Interviewer: The target is a type II toxin-antitoxin system HicA family toxin from a Chloroflexota bacterium.

Target sequence: MRSLNIQLSAEQVLDECRRRGLVVQRERELAGRTGSRHWHLRIPGRGGTLELSAWQGRVWVKVHPLRDGGWANDFARELSLIR

Starting minibinder: DEFLVRIPVEDTSDLWDFAALYGVRARERGFPIAPALFRLARRLDEVRTIAEARAALDRGFRRIRRRARSREARRLVRRMERRLRRDVRILARQ

Computed backbone of the complex, before any changes:
């Protein structure tokens, strides 16, 4: 589990997630980071979760080692490569 | 090499990740604390404040300590608790 910085805006990442059939399971502020936004993105009916975060102009993704679902790490890497 | 997670904490989403990894490692060793560690991880995924994270650790580790029956398991539980509380302190300062 390691965060990957994303060059896209959070909205651009969310748009790409929607195009791939991911849905936002939830959105919340990260505890202790006022103004942050944190999303859990999932494929309905499948295991795996992509975590998206945005705070102070940074956008990053993380994948829990136990929640790859056969897709999430690969997708996080794809996102990290987009300019 | 070690049982403990050595990845630096970056935000509160790491707390549940670390607890879940401890649960996996405990399960691999056959320690009966693994279900309690997974329960703690789920609770940490729900916290909204640093105070809630502290409370989750307090309650969760009381449960976990009750299930740590061997000297080795009790030692690992103390180390896990110390590490996660340190992580929460780091996050509280940000």
């Amino acid at each position: 589990m390691r965060s990957l910085n994303i060059q896209l805006s959070a909205e651009q990442v969310l748009d790409e997630c929607r195009r791939r059939g991911l849905v936002v399971q939830r959105e919340r502020e990260l505890a202790g980071r006022t103004g942050s936004r944190h999303w859990h993105l999932r494929i309905p009916g499948r295991g795996g979760t992509l975590e998206l975060s945005a705070w102070q102009g940074r956008v990053w993704v993380k994948v829990h080692p136990l929640r790859d679902g056969g897709w999430a790490n690969d997708f996080a890497r794809e996102l990290s490569l987009i300019r | 090499d070690e049982f403990l997670v050595r990845i630096p904490v970056e935000d509160t989403s790491d707390l549940w990740d670390f607890a879940a990894l401890y649960g996996v490692r405990a399960r691999e060793r056959g320690f009966p604390i693994a279900p309690a560690l997974f329960r703690l991880a789920r609770r940490l995924d729900e916290v909204r404040t640093i105070a809630e994270a502290r409370a989750a650790l307090d309650r969760g580790f009381r449960r976990i300590r009750r299930r740590a029956r061997s000297r080795e398991a009790r030692r690992l539980v103390r180390r896990m608790e110390r590490r996660l509380r340190r992580d929460v302190r780091i996050l509280a300062r940000q």

Every structure and outcome here is computed, and none comes from a binding measurement.

What does Thr12Trp/Asp45Trp do to the binder?

Designer: It makes a poorer predicted binder, with no reliable placement, so the start remains the reference. Thr12, in helix 1, rests against the target's Ala31. Asp45, in helix 2, forms salt bridges with target Arg26 and Arg67 and backbone hydrogen bonds to Arg26 and Arg28. Tryptophan cannot replace that charge, though either mutation could be responsible.

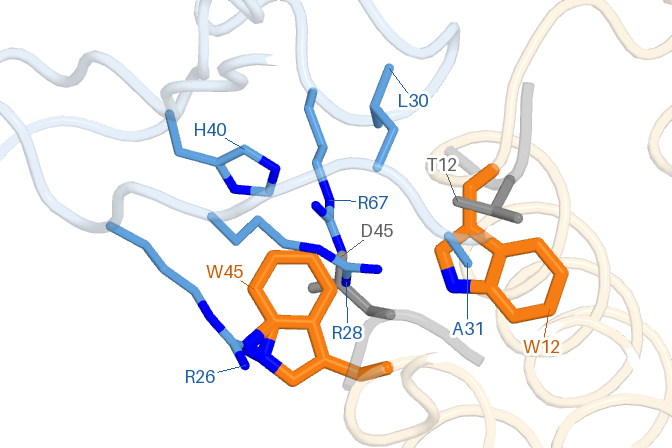
Thr12Trp and Asp45Trp near target Arg26, Ala31 and Arg67, with old side chains gray, new ones orange and target residues blue. These views use one predicted model apiece and draw its polar contacts as dashes; the description keeps to bonds found in a majority of the models.

Interviewer: What about Ser13Ala/Asp17Tyr/Arg48Asp?

Designer: The modelled interface improves greatly, and this becomes the reference. In helix 1, Asp17 hydrogen-bonded to target His64 but sat near the like-charged Glu51. Tyrosine removes that likely repulsion and packs against target Met1, His64, Pro65 and Leu66. Ala13 trades serine's hydrogen bonds to target Glu51 and Lys62 for a backbone one to His64. Loop residue 48, which only grazed target Arg28 as an arginine, now forms a salt bridge with it. Binder Leu21 and Val24 lose their packing, while Ile7, Asp14 and Trp16 gain contacts. The three mutations cannot be credited separately.

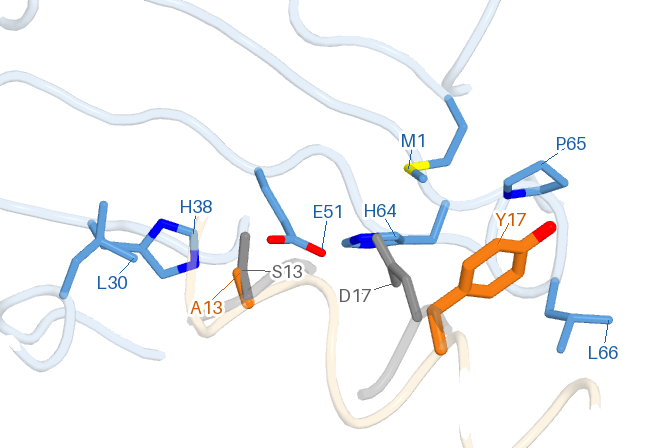
Ser13Ala and Asp17Tyr beside target Met1, Glu51, His64, Pro65 and Leu66.

Interviewer: How does Ala13Val/Asp14Asn/Gln94Phe compare?

Designer: Predicted affinity is much lower, and the binding mode is uncertain. Asp14, in helix 1, pairs with target Lys62 and hydrogen-bonds to His64; asparagine keeps its shape but lacks its charge. Valine may crowd position 13, and phenylalanine lacks the polar side chain of the terminal Gln94, which hydrogen-bonds to target Arg33.

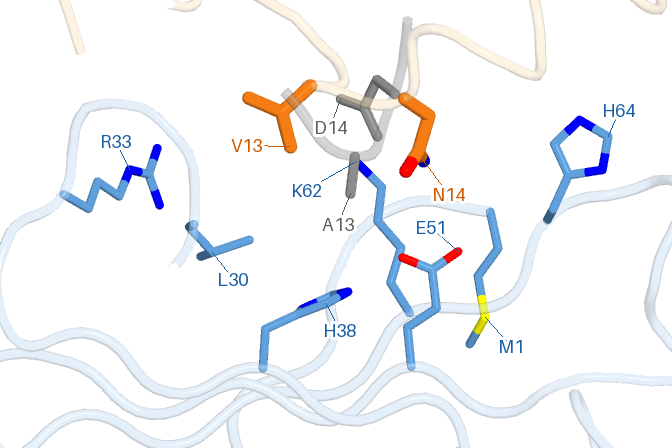
Ala13Val and Asp14Asn near target Glu51, Lys62 and His64.

Interviewer: And Ile7Glu/Thr12Phe?

Designer: This is a far better predicted binder and the new reference. Glu7, in a loop, lies against target Met1 as isoleucine did. Phe12 gives up a hydrogen bond that threonine made to the backbone of target Ala31 but still packs on that residue, while binder Gln94 gains packing against target Arg33. The ring may cover Ala31 more fully, but these contacts do not clearly explain so large a gain.

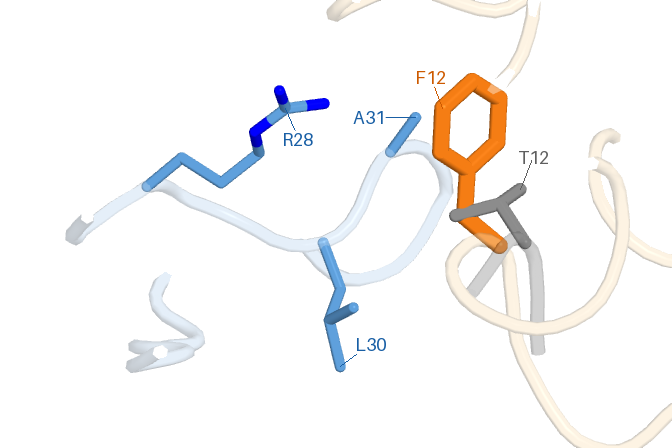
Thr12Phe beside target Arg28, Leu30 and Ala31.

Interviewer: What happens with Asp14Arg/Glu46Ala/Asp48Thr?

Designer: The modelled interface deteriorates sharply, leaving no dependable pose. Arg14 would put a positive charge where aspartate pairs with target Lys62, and Thr48 cannot keep the salt bridge to target Arg28. Glu46, in helix 2, only brushes Arg28, so the other two mutations seem likelier causes.

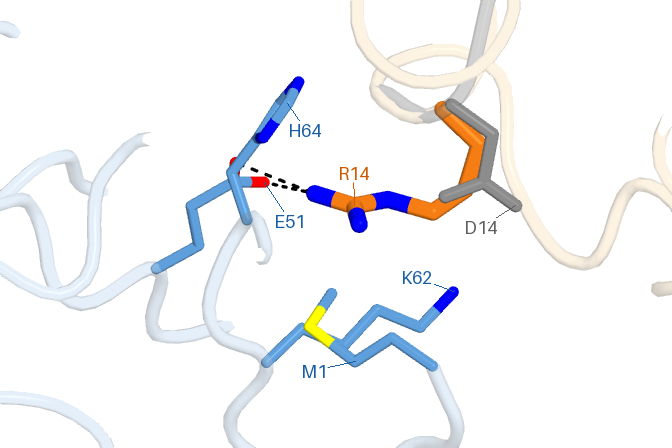
Asp14Arg near target Met1, Glu51, Lys62 and His64.

Interviewer: How does Trp16Tyr/Glu46Tyr fare?

Designer: It is predicted to be very damaging, and its position on the target is unresolved. Trp16, in helix 1, lies against target His64 and Arg67, and a smaller ring may cover them less well. Tyr46 also adds bulk and removes negative charge near target Arg28.

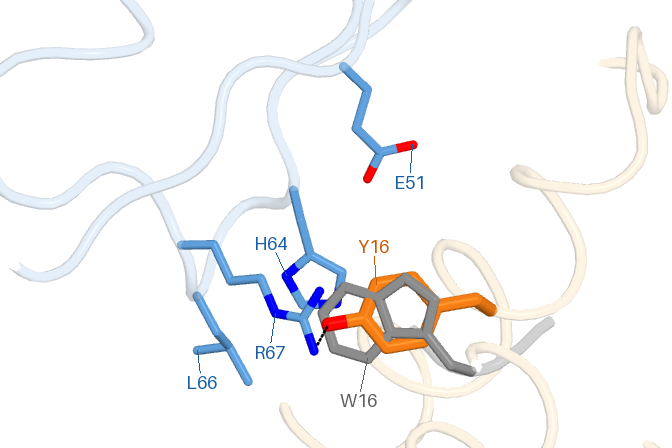
Trp16Tyr beside target His64, Leu66 and Arg67.

Interviewer: What comes of Phe12Ser/Asp14Asn/Glu46Ile?

Designer: A much poorer predicted binder, without a trustworthy fit. Serine offers target Ala31 little nonpolar surface, and Asn14 again lacks the charge for target Lys62. Ile46 removes another acid, probably leaving the binder less suited to this basic surface.

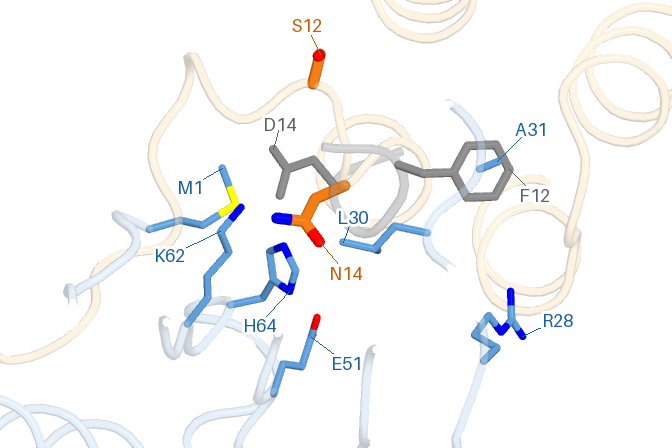
Phe12Ser and Asp14Asn, laid onto the reference pose, near target Ala31, Lys62 and His64.

Interviewer: And Phe12Leu/Asp14Met/Ala20Gly?

Designer: Predicted affinity falls steeply, and no convincing complex emerges. Leucine keeps a nonpolar group for target Ala31, but methionine cannot reproduce Asp14's salt bridge to target Lys62. Ala20 has only slight contact with target Leu66, although glycine there could loosen helix 1.

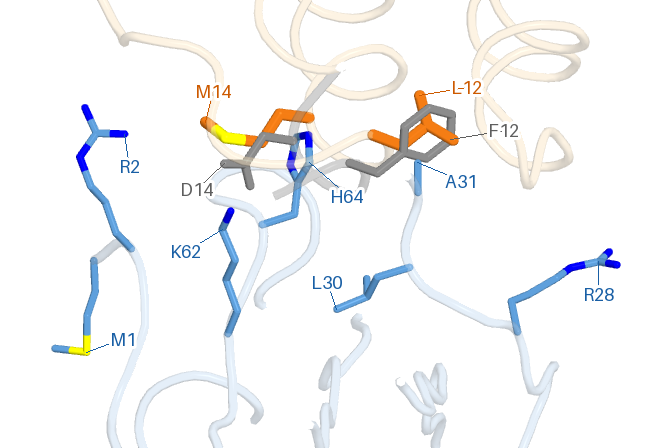
Phe12Leu and Asp14Met near target Ala31, Lys62 and His64.

Interviewer: What is the effect of Asp14Ser/Tyr17Phe/Glu46Trp?

Designer: The combination is predicted to be severely damaging, with the docking left in doubt. Phe17 retains the ring that meets target His64, Pro65 and Leu66, losing only a hydroxyl. The uncharged Ser14 opposite target Lys62 or the bulky Trp46 near Arg28 may therefore matter more.

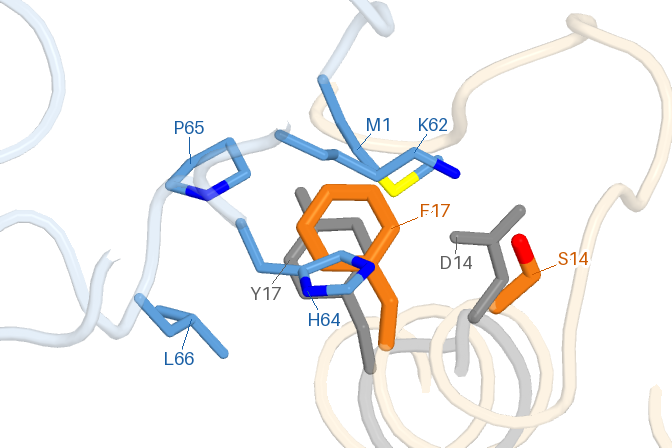
Asp14Ser and Tyr17Phe, laid onto the reference pose, near target Lys62, His64, Pro65 and Leu66.

Interviewer: How about Phe12Ile/Trp16Tyr/Asp45Glu?

Designer: The modelled interface deteriorates badly and has no well-defined arrangement. Each mutation is fairly conservative, but Ile12 and Tyr16 shrink the surfaces that meet target Ala31, His64 and Arg67. Glu45 keeps its charge, yet its extra length may misplace it between target Arg26 and Arg67.

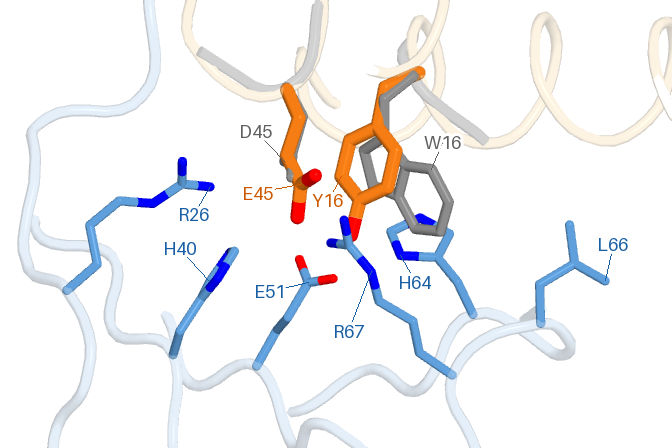
Trp16Tyr and Asp45Glu, laid onto the reference pose, near target Arg26, His64 and Arg67.

Interviewer: What does Glu10Met/Ala13Leu/Asp14Asn give?

Designer: Far lower predicted affinity, with no settled pose. Loop residue Glu10 hydrogen-bonds to target Ser3 and shares Lys62 with Asp14, so two of these mutations strip negative charge from around one lysine. Ala13 lightly touches target Leu30, His38, Glu51 and His64, where leucine may not fit.

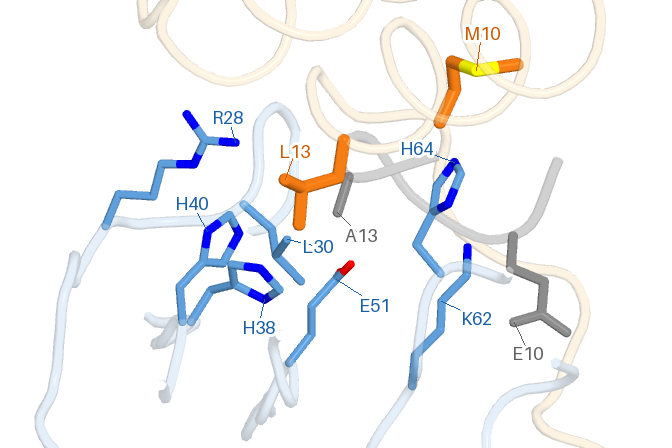
Glu10Met and Ala13Leu near target Leu30, His38, Glu51, Lys62 and His64.

Interviewer: And Asp45Lys/Ile50Tyr?

Designer: That is a much poorer predicted binder, and it cannot be placed with confidence. Lysine would face target Arg26 and Arg67, probably turning attraction into repulsion. Ile50, in helix 3, packs against target Ala31, and tyrosine might crowd that contact.

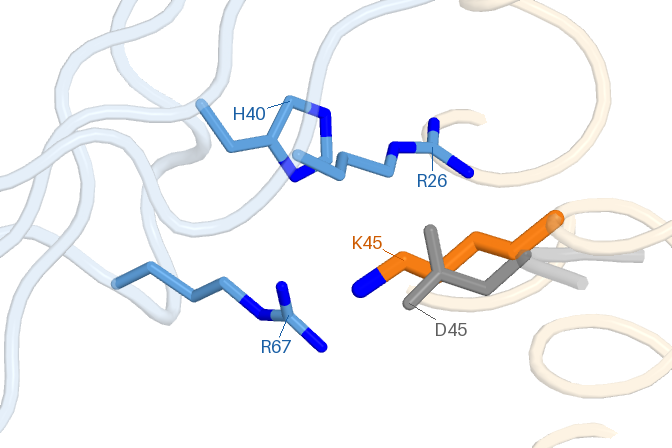
Asp45Lys near target Arg26, His40 and Arg67.

Interviewer: What follows from Glu10Pro/Trp16Phe/Phe18Ser?

Designer: A large deterioration of the modelled interface, whose geometry becomes unclear. Proline constrains the loop and lacks Glu10's polar side chain for target Ser3 and Lys62. In helix 1, Phe16 offers target His64 and Arg67 a smaller ring, and Ser18 removes the one that packs against target Met1.

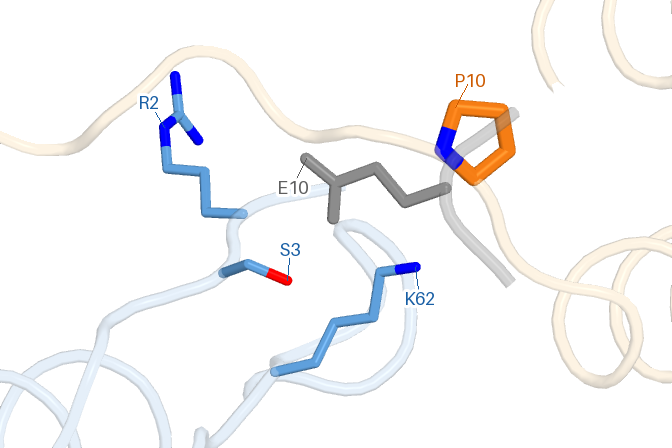
Glu10Pro near target Arg2, Ser3 and Lys62.

Interviewer: How does Glu46Arg/Asp48Ser turn out?

Designer: Predicted affinity is far lower, though the binder still finds a pose. Ser48 loses the salt bridge and merely grazes target Arg28 and Ala31. Arg46 gains a backbone hydrogen bond to Arg28, but binder Val47 loses one. Removing two acids and adding a positive charge beside that arginine plausibly accounts for the drop.

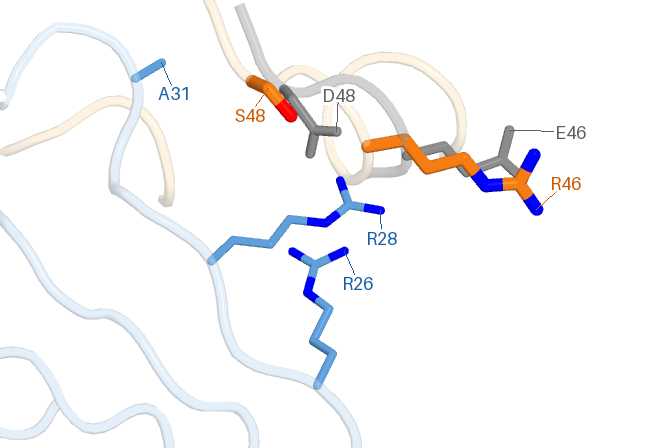
Glu46Arg and Asp48Ser near target Arg26, Arg28 and Ala31.

Interviewer: What about Glu7Arg/Tyr17Ile/Asp45Trp?

Designer: These are predicted to be highly damaging together, yielding no credible placement. Trp45 again forfeits the salt bridges to target Arg26 and Arg67. Isoleucine lacks the flat ring that spans target His64 to Leu66, and Arg7 reverses the charge beside target Met1.

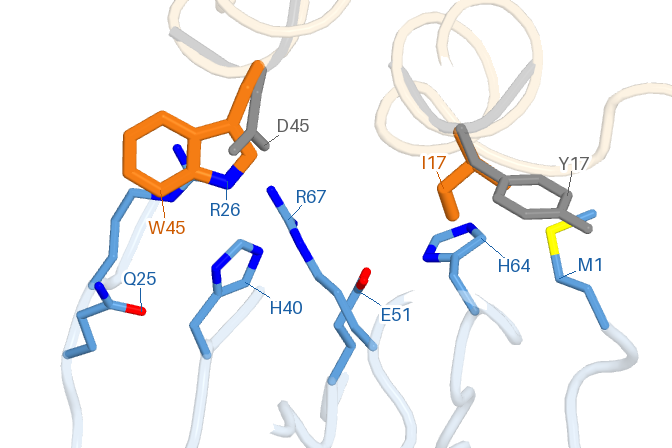
Tyr17Ile and Asp45Trp, laid onto the reference pose, near target Arg26, His64 and Arg67.

Interviewer: And Tyr17Trp/Asp48Asn/Gln94Ala?

Designer: The predicted binder is far poorer, its orientation uncertain. Trp17 may be too large for tyrosine's place against target His64, Pro65 and Leu66. Asn48 loses the charge that pairs with target Arg28, and Ala94 is too short to preserve glutamine's contacts with target Arg33.

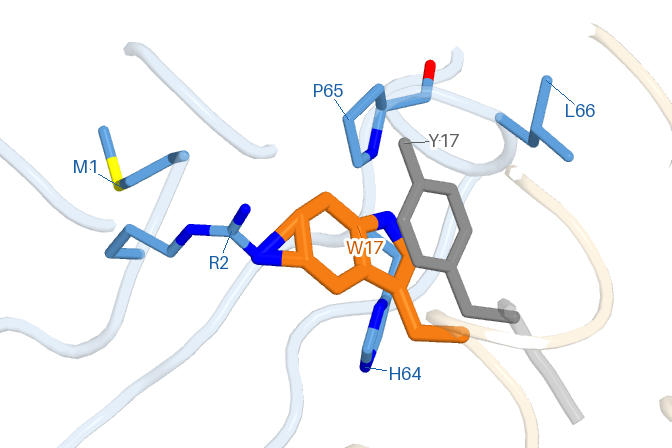
Tyr17Trp beside target Met1, His64, Pro65 and Leu66.

Interviewer: Which design comes out best overall?

Designer: The one carrying Ile7Glu/Thr12Phe/Ser13Ala/Asp17Tyr/Arg48Asp. It is a far better predicted binder than the start, with a confidently modelled interface.

Final sequence: DEFLVREPVEDFADLWYFAALYGVRARERGFPIAPALFRLARRLDEVDTIAEARAALDRGFRRIRRRARSREARRLVRRMERRLRRDVRILARQ

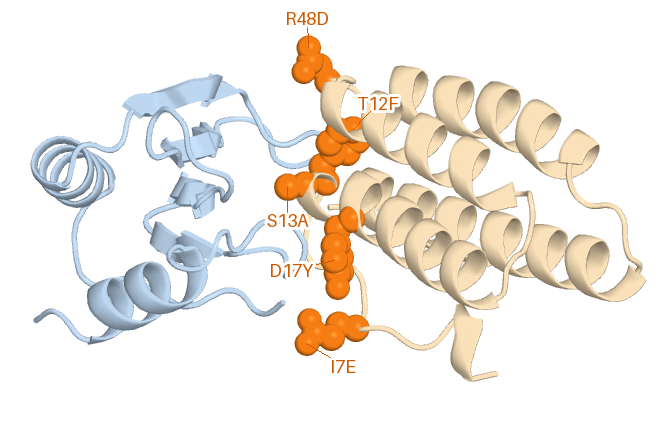
The whole final complex, with the target pale blue, the binder pale orange and side chains that differ from the start as orange spheres.

Interviewer: What does this target want from a binder?

Designer: The predictions favor acids facing its basic residues: binder Glu10, Asp11 and Asp14 around target Lys62, Asp45 between Arg26 and Arg67, and Asp48 at Arg28. They also favor aromatic packing, with binder Trp16 against target His64 and Arg67, Tyr17 along His64 to Leu66, Phe18 on Met1, and Phe12 joining Ile50 at Ala31. Binder position 13 appears to suit a small side chain, and Gln94 supplies a polar partner for target Arg33.

The models argue against neutralizing or reversing those acids, placing an acid at binder position 17 near target Glu51, enlarging Ala13 or shrinking Trp16. Because mutations always come in groups, each preference for a single position remains an inference.